Biochemist: The target is bacterial acyl carrier protein: MTTLETVASVLSDNLDIDADSVTEDATFESLGVDSLDMVELICDLEERCDIEFGEPEGLSTVGQLVSYIDSLK

The starting nanobody, numbered sequentially along its chain, is: EVQLVESGGGLVQPGRSLTLSCAASGSSIERAHMGWYRQAPGKQRELVAAIYDEAWGYADSVKGRFTISRDNAKNSIYLQMNSLRPEDTALYYCARDFLRGRPISYWGQGTQVTVSS

Predicted complex (target, then binder):
Amino acid sequence: MTTLETVASVLSDNLDIDADSVTEDATFESLGVDSLDMVELICDLEERCDIEFGEPEGLSTVGQLVSYIDSLK
Amino acid sequence: EVQLVESGGGLVQPGRSLTLSCAASGSSIERAHMGWYRQAPGKQRELVAAIYDEAWGYADSVKGRFTISRDNAKNSIYLQMNSLRPEDTALYYCARDFLRGRPISYWGQGTQVTVSS
């Protein structure tokens, strides 16, 4: 699975967000993802991708998150 | 065996502050998904604050008034509650290793917070 597909899967599974809405340009605000949701998303993505996030900054869009995850692989 | 023990609840007047503590034992909380839930009488339990690694978040109803923090040396998390309102009255629970849609792995016993004149 691509990183984008994995992120979309987590958002769909945990937050009932339509996977078709999860595009690289989508902001987390536009998807209705609040700060509690972001903490949960980070936790789940570390498990699924077998990575350590560290201290990411400036992650406003899905594409930014995808790029950050890919940089850690 | 993981155990979570909440403390710091009490009766306070509106506008005042309280600090809740959650001491964990059995394993480190340093990289654990930790949070504070609350349940008011007749309502469902709601998540009000969460922390994982260097990320944290709050429910809209408490944002700007509540602050979650973690002290790894004491294996504890805290909830600083400022500008308390009567609607904050609830039993507050510490929780660990939870995800939406899954059973929460560990709960504390709860500590009661009552905000009344």

Structural biologist: All the structures and outcomes here are computed predictions, with no experimental measurement behind them.

Biochemist: The first candidate has phenylalanine in place of Ala55 and threonine in place of Gly101. Does it retain, exceed or fall short of the starting nanobody's binding?

Structural biologist: It is predicted to exceed it. In CDR2, Ala55 only grazes the target's Val39 and Ile42, whereas phenylalanine rests against target Ile42, Phe53 and Pro56, a hydrophobic patch that suits an aromatic ring. In CDR3, Gly101 has no steady partner, while threonine meets target Asn14. Binder Arg31 also gains a salt bridge to target Glu52. The substitutions arrive together, so neither can take sole credit. Both enter the template, the best design so far, on which each new candidate is built.

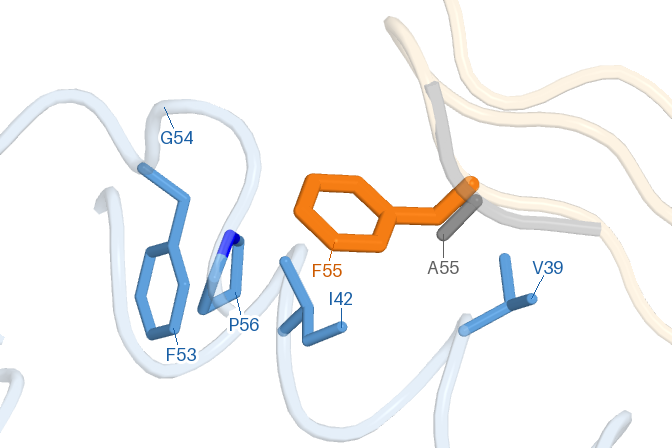
Phenylalanine (orange) in place of binder Ala55 (gray), with target Val39, Ile42, Phe53 and Pro56 (blue). Each close-up shows one of several predicted models, with close polar atoms joined by dashes; the discussion ignores those that don't recur across predictions.

Biochemist: What happens to binding with asparagine in place of Arg102?

Structural biologist: It probably stays level. This CDR3 arginine only brushes target Glu47 in the current template, and asparagine finds no lasting contact, so there seems to be little to lose. The template keeps arginine.

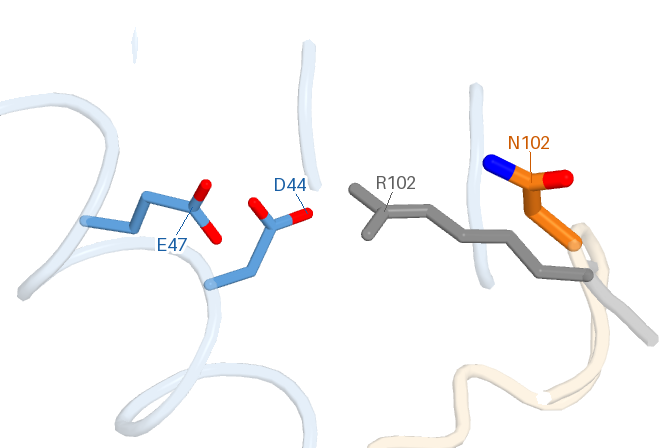
Asparagine in place of binder Arg102, with target Asp44 and Glu47.

Biochemist: Is phenylalanine in place of Tyr52 a neutral change?

Structural biologist: Yes, it is predicted to be neutral. Either ring at this CDR2 position lies against the target's helical residues Ile42, Cys43 and Glu46. The hydrogen bond to Glu46 goes with the hydroxyl, and binder Arg31 loses its bridge to target Glu52, which suggests that both are dispensable here. Tyr52 stays.

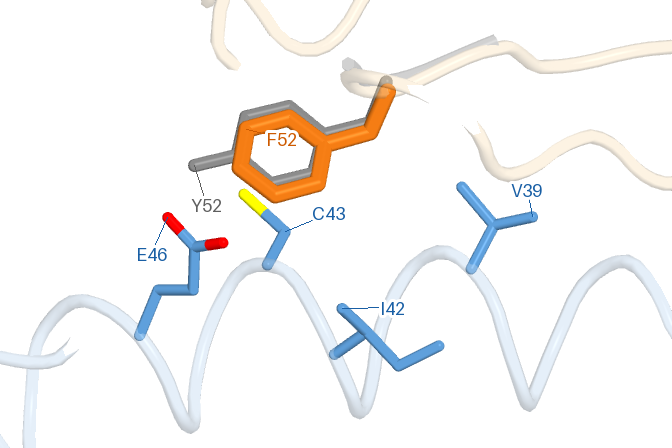
Phenylalanine in place of binder Tyr52, with target Ile42, Cys43 and Glu46.

Biochemist: Predict the consequence of methionine in place of His33 for target engagement.

Structural biologist: Probably no change. The CDR1 histidine sits against target Glu40 and Cys43. Flexible methionine keeps those contacts and also reaches target Val39, without evident benefit, so it is not adopted.

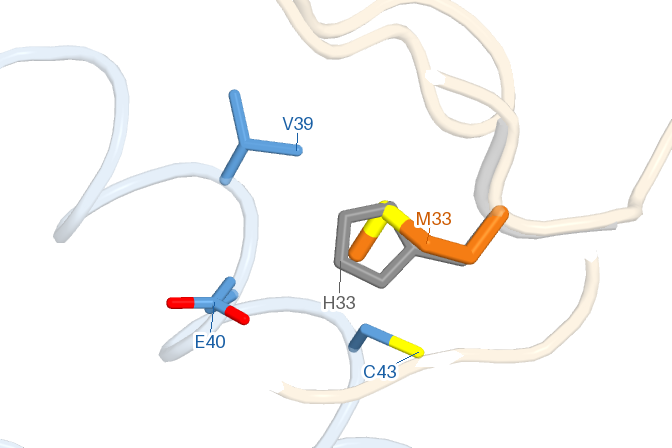
Methionine in place of binder His33, with target Val39, Glu40 and Cys43.

Biochemist: With lysine in place of Arg100, does the candidate match, exceed or fall short of the template's binding?

Structural biologist: It is expected to match it. The CDR3 arginine forms salt bridges with target Asp37 and Glu40, plus a backbone hydrogen bond to Glu40. Lysine instead leans on target Asn14 and pairs with Asp16, while binder Arg31 loses its bridge to target Glu52. This acidic surface apparently offers a positive side chain alternative partners. Arg100 remains.

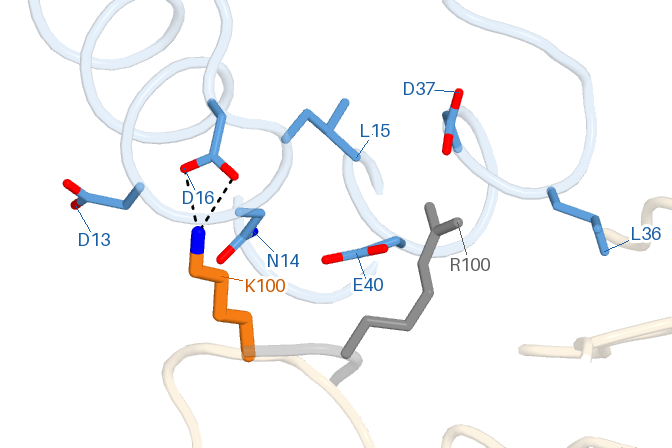
Lysine in place of binder Arg100, with target Asn14, Asp16, Asp37 and Glu40.

Biochemist: How does binding respond to arginine in place of Trp56?

Structural biologist: It probably holds steady. Both side chains at this CDR2 position merely skim target Ser35 and Val39, and the new charge finds no acidic partner. The bridge from binder Arg31 to target Glu52 again disappears without apparent cost. The template keeps tryptophan.

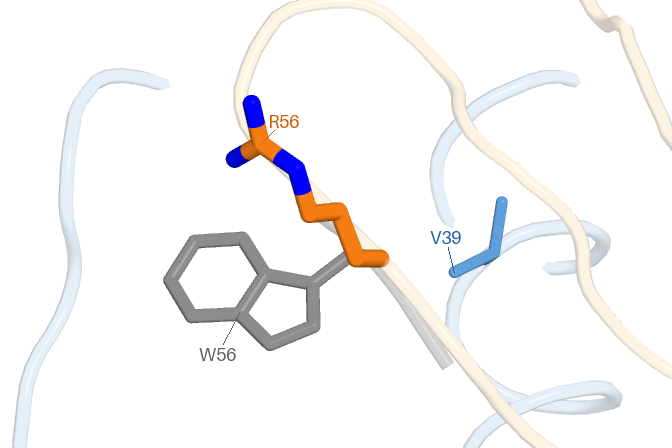
Arginine in place of binder Trp56, with target Val39.

Biochemist: Is it neutral to combine serine in place of Tyr58 with tyrosine in place of Leu99?

Structural biologist: Yes, according to the predictions. Position 58 in CDR2 makes a backbone hydrogen bond to target Ser35, which survives the loss of the ring. In CDR3, tyrosine covers target Glu40 and Asp44 just as leucine does. Neither substitution is carried forward.

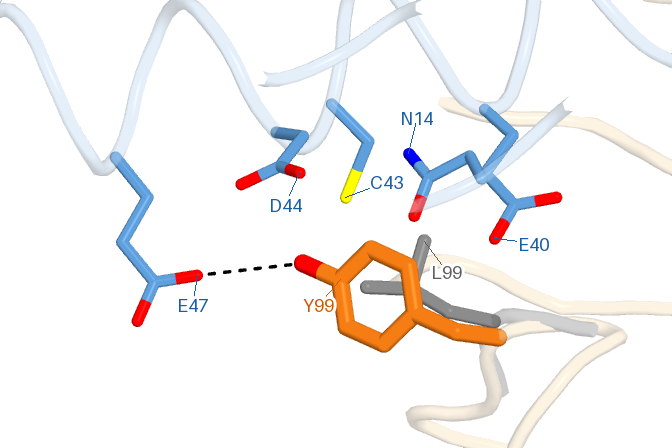
Tyrosine in place of binder Leu99, with target Glu40 and Asp44.

Biochemist: What do you expect lysine in place of Asp53 to do to engagement?

Structural biologist: Probably strengthen it. The CDR2 aspartate holds a negative charge close to target Glu46, whereas lysine forms salt bridges with target Glu46 and Glu52. Turning repulsion into attraction is the likely reason for the gain. Lys53 joins the template.

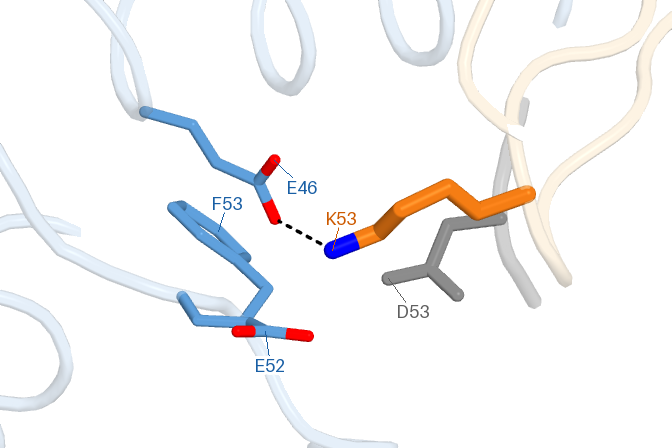
Lysine in place of binder Asp53, with target Glu46 and Glu52.

Biochemist: Does a candidate with leucine in place of His33 retain, exceed or fall short of that template's binding?

Structural biologist: It exceeds it, as modelled. Histidine contacts target Glu40 and Cys43; leucine keeps only Cys43, but binder Ala50 now settles against target Val39. A branched, nonpolar side chain may let the surfaces fit more closely. Since methionine brings no gain in the earlier template, shape may matter as well as hydrophobicity. Leu33 is carried forward.

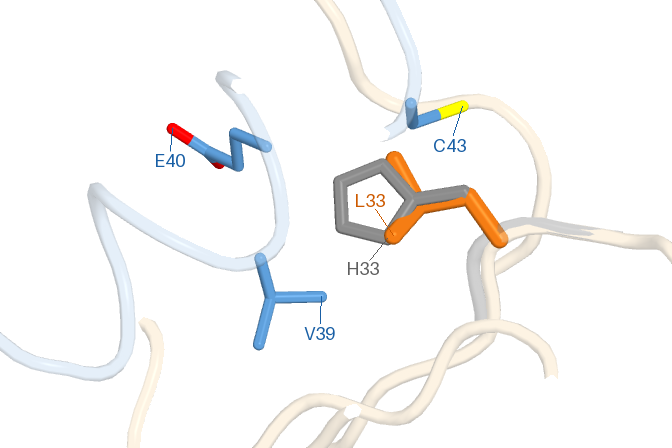
Leucine in place of binder His33, with target Val39, Glu40 and Cys43.

Biochemist: What happens when the binder carries histidine in place of Lys53?

Structural biologist: Binding probably deteriorates. Lysine's salt bridge to target Glu46 gives way to a glancing contact with target Phe53. Histidine is shorter and mostly uncharged, so it is presumably a poor partner for the acid. Binder Arg31 switches from target Glu52 to Glu46, apparently without making up the loss. Lysine stays.

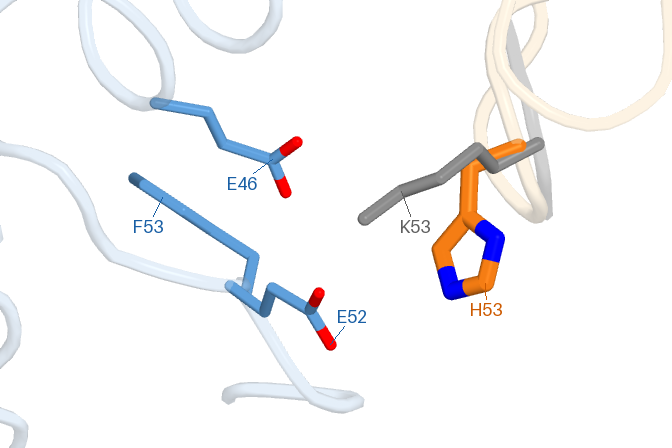
Histidine in place of binder Lys53, with target Glu46, Glu52 and Phe53.

Biochemist: Is glycine in place of Lys53 neutral for binding?

Structural biologist: No, it is predicted to be detrimental. Glycine loses the bridge to target Glu46 and makes no steady contact. Binder Arg31 again moves from target Glu52 to Glu46, and binder Phe55 picks up target Pro56. Together with aspartate and histidine, this points to a need for a long, positive side chain, and the template keeps it.

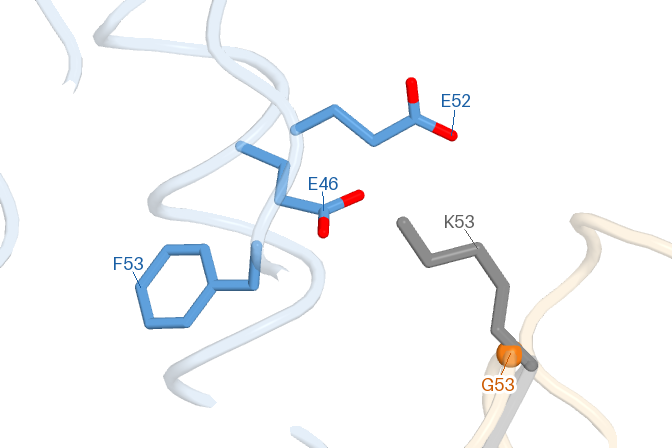
Glycine in place of binder Lys53, with target Glu46, Glu52 and Phe53.

Biochemist: Predict the effect of valine in place of Leu33 together with aspartate in place of Trp56.

Structural biologist: Probably much weaker engagement. Valine still meets target Cys43, and aspartate, like tryptophan, only grazes target Ser35 and Val39. Elsewhere, though, binder Ala50, Leu99 and Arg100 lose their respective contacts with target Val39, Asp44 and Asp16. Binder Phe55 gains target Pro56, but binder Glu54 presses against the similarly charged target Glu55. The shorter side chain, the extra acid or both may unsettle the fit; this candidate cannot separate them. Neither is kept.

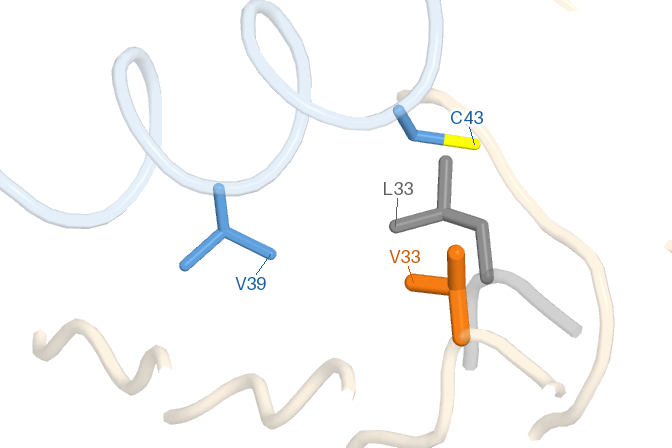
Valine in place of binder Leu33, with target Val39 and Cys43.

Biochemist: With tyrosine in place of Phe55 and isoleucine in place of Leu99, does binding equal, exceed or fall short of the template's?

Structural biologist: It is computed to fall short. Tyrosine still rests on target Ile42 and Phe53 and adds hydrogen bonds to the backbone of target Phe53 and Gly54. Isoleucine keeps leucine's contacts with target Glu40 and Asp44, and binder Thr101 now reaches Asp44 too. These contacts don't explain the decline, and neither substitution can be blamed alone. The template is unchanged.

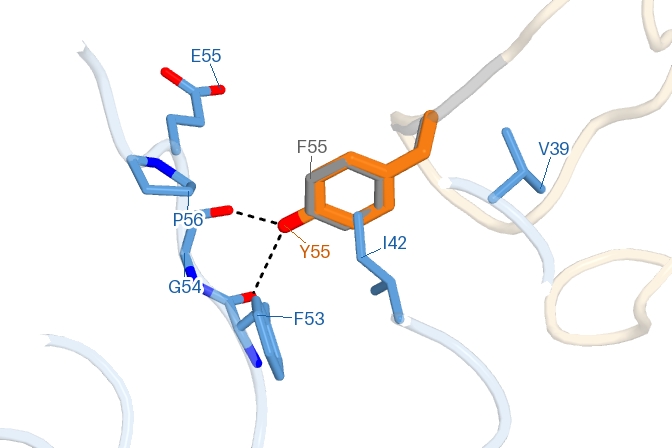
Tyrosine in place of binder Phe55, with target Ile42, Phe53 and Gly54.

Biochemist: What becomes of binding with histidine in place of Thr101?

Structural biologist: It probably stays level. In this template threonine lies against target Asp13, while histidine contacts target Asp44 and hydrogen-bonds to it. That looks like an even exchange of acidic partners, and Thr101 remains.

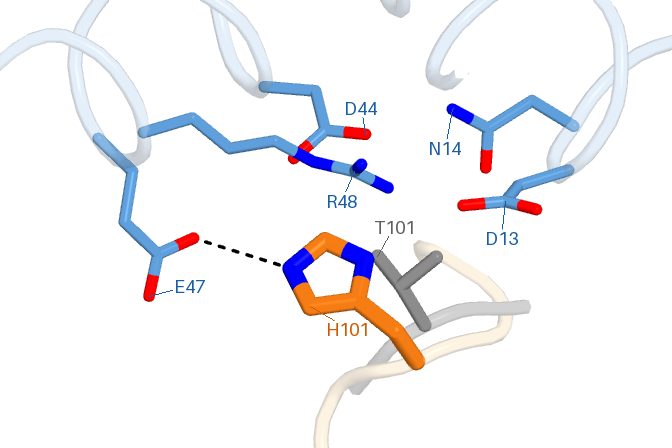
Histidine in place of binder Thr101, with target Asp13 and Asp44.

Biochemist: Is isoleucine in place of Tyr58 a neutral substitution?

Structural biologist: Yes, it is expected to be. The backbone hydrogen bond to target Ser35 persists, as it does with serine. Binder Glu54 and Asp60 come near target Glu55 and Asp34, respectively, but these like charges carry no evident penalty here. Tyrosine stays.

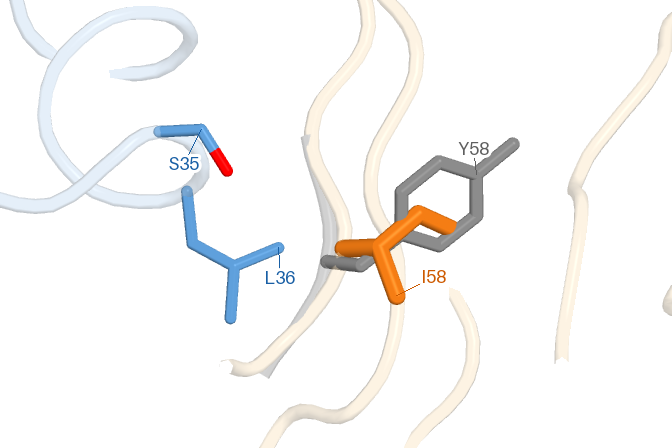
Isoleucine in place of binder Tyr58, with target Ser35 and Leu36.

Biochemist: What is your prediction for lysine in place of Phe98?

Structural biologist: Probably weaker engagement. The CDR3 phenylalanine lies against target Glu40, whereas lysine forms a salt bridge with target Asp44. Binder Leu99 then loses target Glu40 and Asp44, binder Ala50 loses target Val39, and binder Glu54 approaches target Glu55. New contacts from binder Leu33 to target Glu40 and binder Phe55 to target Pro56 seem not to compensate. The ring may support the surrounding packing in a way that a charge cannot. Phe98 is retained.

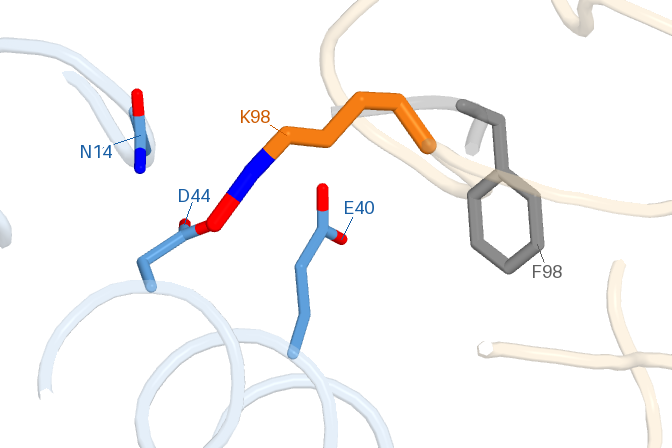
Lysine in place of binder Phe98, with target Glu40 and Asp44.

Biochemist: Does tyrosine in place of Arg102 leave binding at, above or below the template's level?

Structural biologist: At about the same level, as modelled. In this template arginine makes a salt bridge with target Glu47. Tyrosine hydrogen-bonds to that glutamate and lies against both it and target Cys43, plausibly a fair trade. The template keeps arginine.

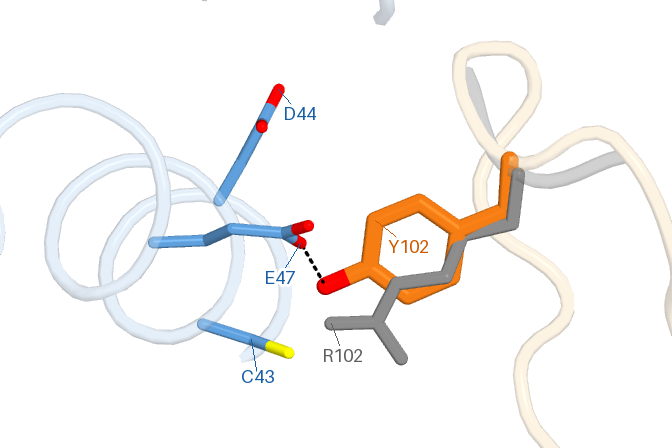
Tyrosine in place of binder Arg102, with target Cys43 and Glu47.

Biochemist: What happens to binding with glutamate in place of Leu33?

Structural biologist: It probably deteriorates sharply. Leucine nestles against target Cys43, while glutamate makes only faint contact with Cys43 and Glu40. Binder Ala50 loses target Val39, binder Arg100 loses its bridge to target Asp16, and binder Glu54 crowds target Glu55, although binder Phe55 gains target Pro56. A carboxylate is likely ill suited to a partly nonpolar site beside another acid. Leu33 stays.

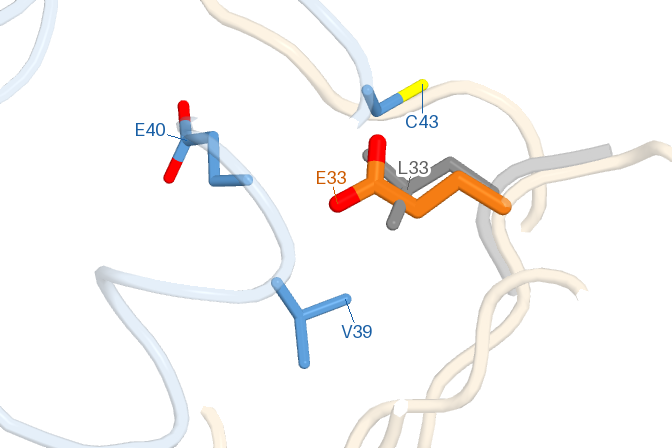
Glutamate in place of binder Leu33, with target Val39, Glu40 and Cys43.

Biochemist: Is phenylalanine in place of Tyr58 neutral as far as binding goes?

Structural biologist: Yes, it is predicted to be neutral. The hydrogen bond to target Ser35 uses the backbone and needs no tyrosine hydroxyl, which agrees with the serine and isoleucine candidates. The template stands.

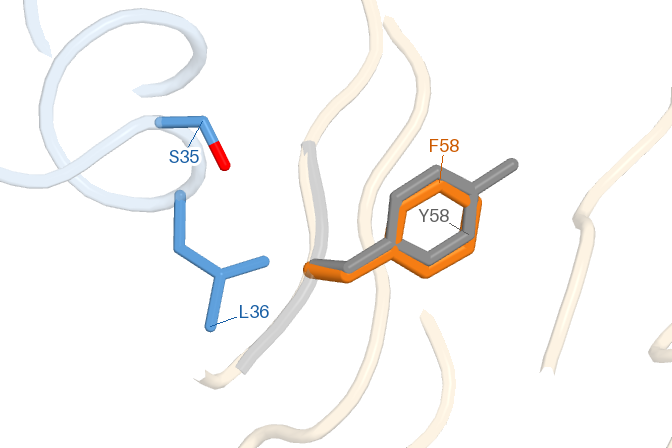
Phenylalanine in place of binder Tyr58, with target Ser35 and Leu36.

Biochemist: Which design is best overall?

Structural biologist: The one with leucine in place of His33, lysine in place of Asp53, phenylalanine in place of Ala55 and threonine in place of Gly101. It is predicted to bind far better than the starting nanobody, and its interface is modelled with confidence.

Its sequence is: EVQLVESGGGLVQPGRSLTLSCAASGSSIERALMGWYRQAPGKQRELVAAIYKEFWGYADSVKGRFTISRDNAKNSIYLQMNSLRPEDTALYYCARDFLRTRPISYWGQGTQVTVSS

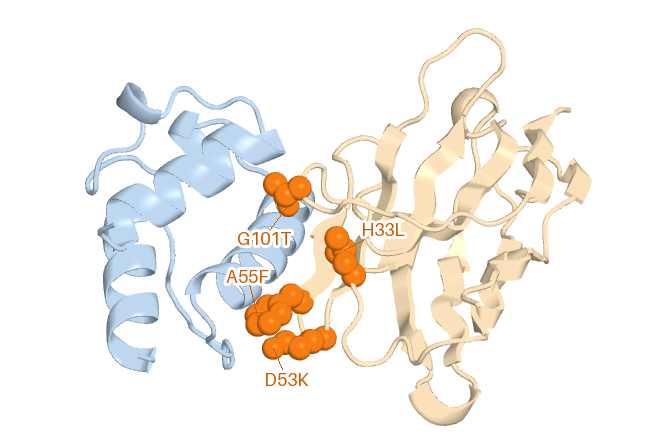
The whole final complex, with the target pale blue, the binder pale orange and the side chains that differ from the start as orange spheres.

Biochemist: So what does this target want from a binder?

Structural biologist: The predictions favor nonpolar packing along the target helix bearing Val39, Ile42 and Cys43, with positive charges placed to meet the surrounding acids. On the binder, that means leucine at 33 against target Cys43, an aromatic ring at 52 along the helix, phenylalanine at 98 against target Glu40, and lysine at 53 paired with target Glu46. They also favor phenylalanine at 55, over target Ile42 and Phe53, though its gain is seen only together with threonine at 101.

Binder Arg31, Arg100 and Arg102 add salt bridges to target Glu52, Asp16 and Glu47, respectively, while binder Leu47, Ala50 and Leu99 extend the packing. There appears to be room for variation at binder position 58, which bonds through its backbone, and at 100, 101 and 102, which accept lysine, histidine and tyrosine, respectively.

The predictions argue against an acid at binder position 33 or 53, against histidine or glycine at 53, and against trading the ring at 98 for lysine, even though that creates a salt bridge. They also disfavor valine at 33 combined with aspartate at 56, and tyrosine at 55 combined with isoleucine at 99. Positive charge seems to help on this acidic target where it reaches a partner and leaves the packing intact.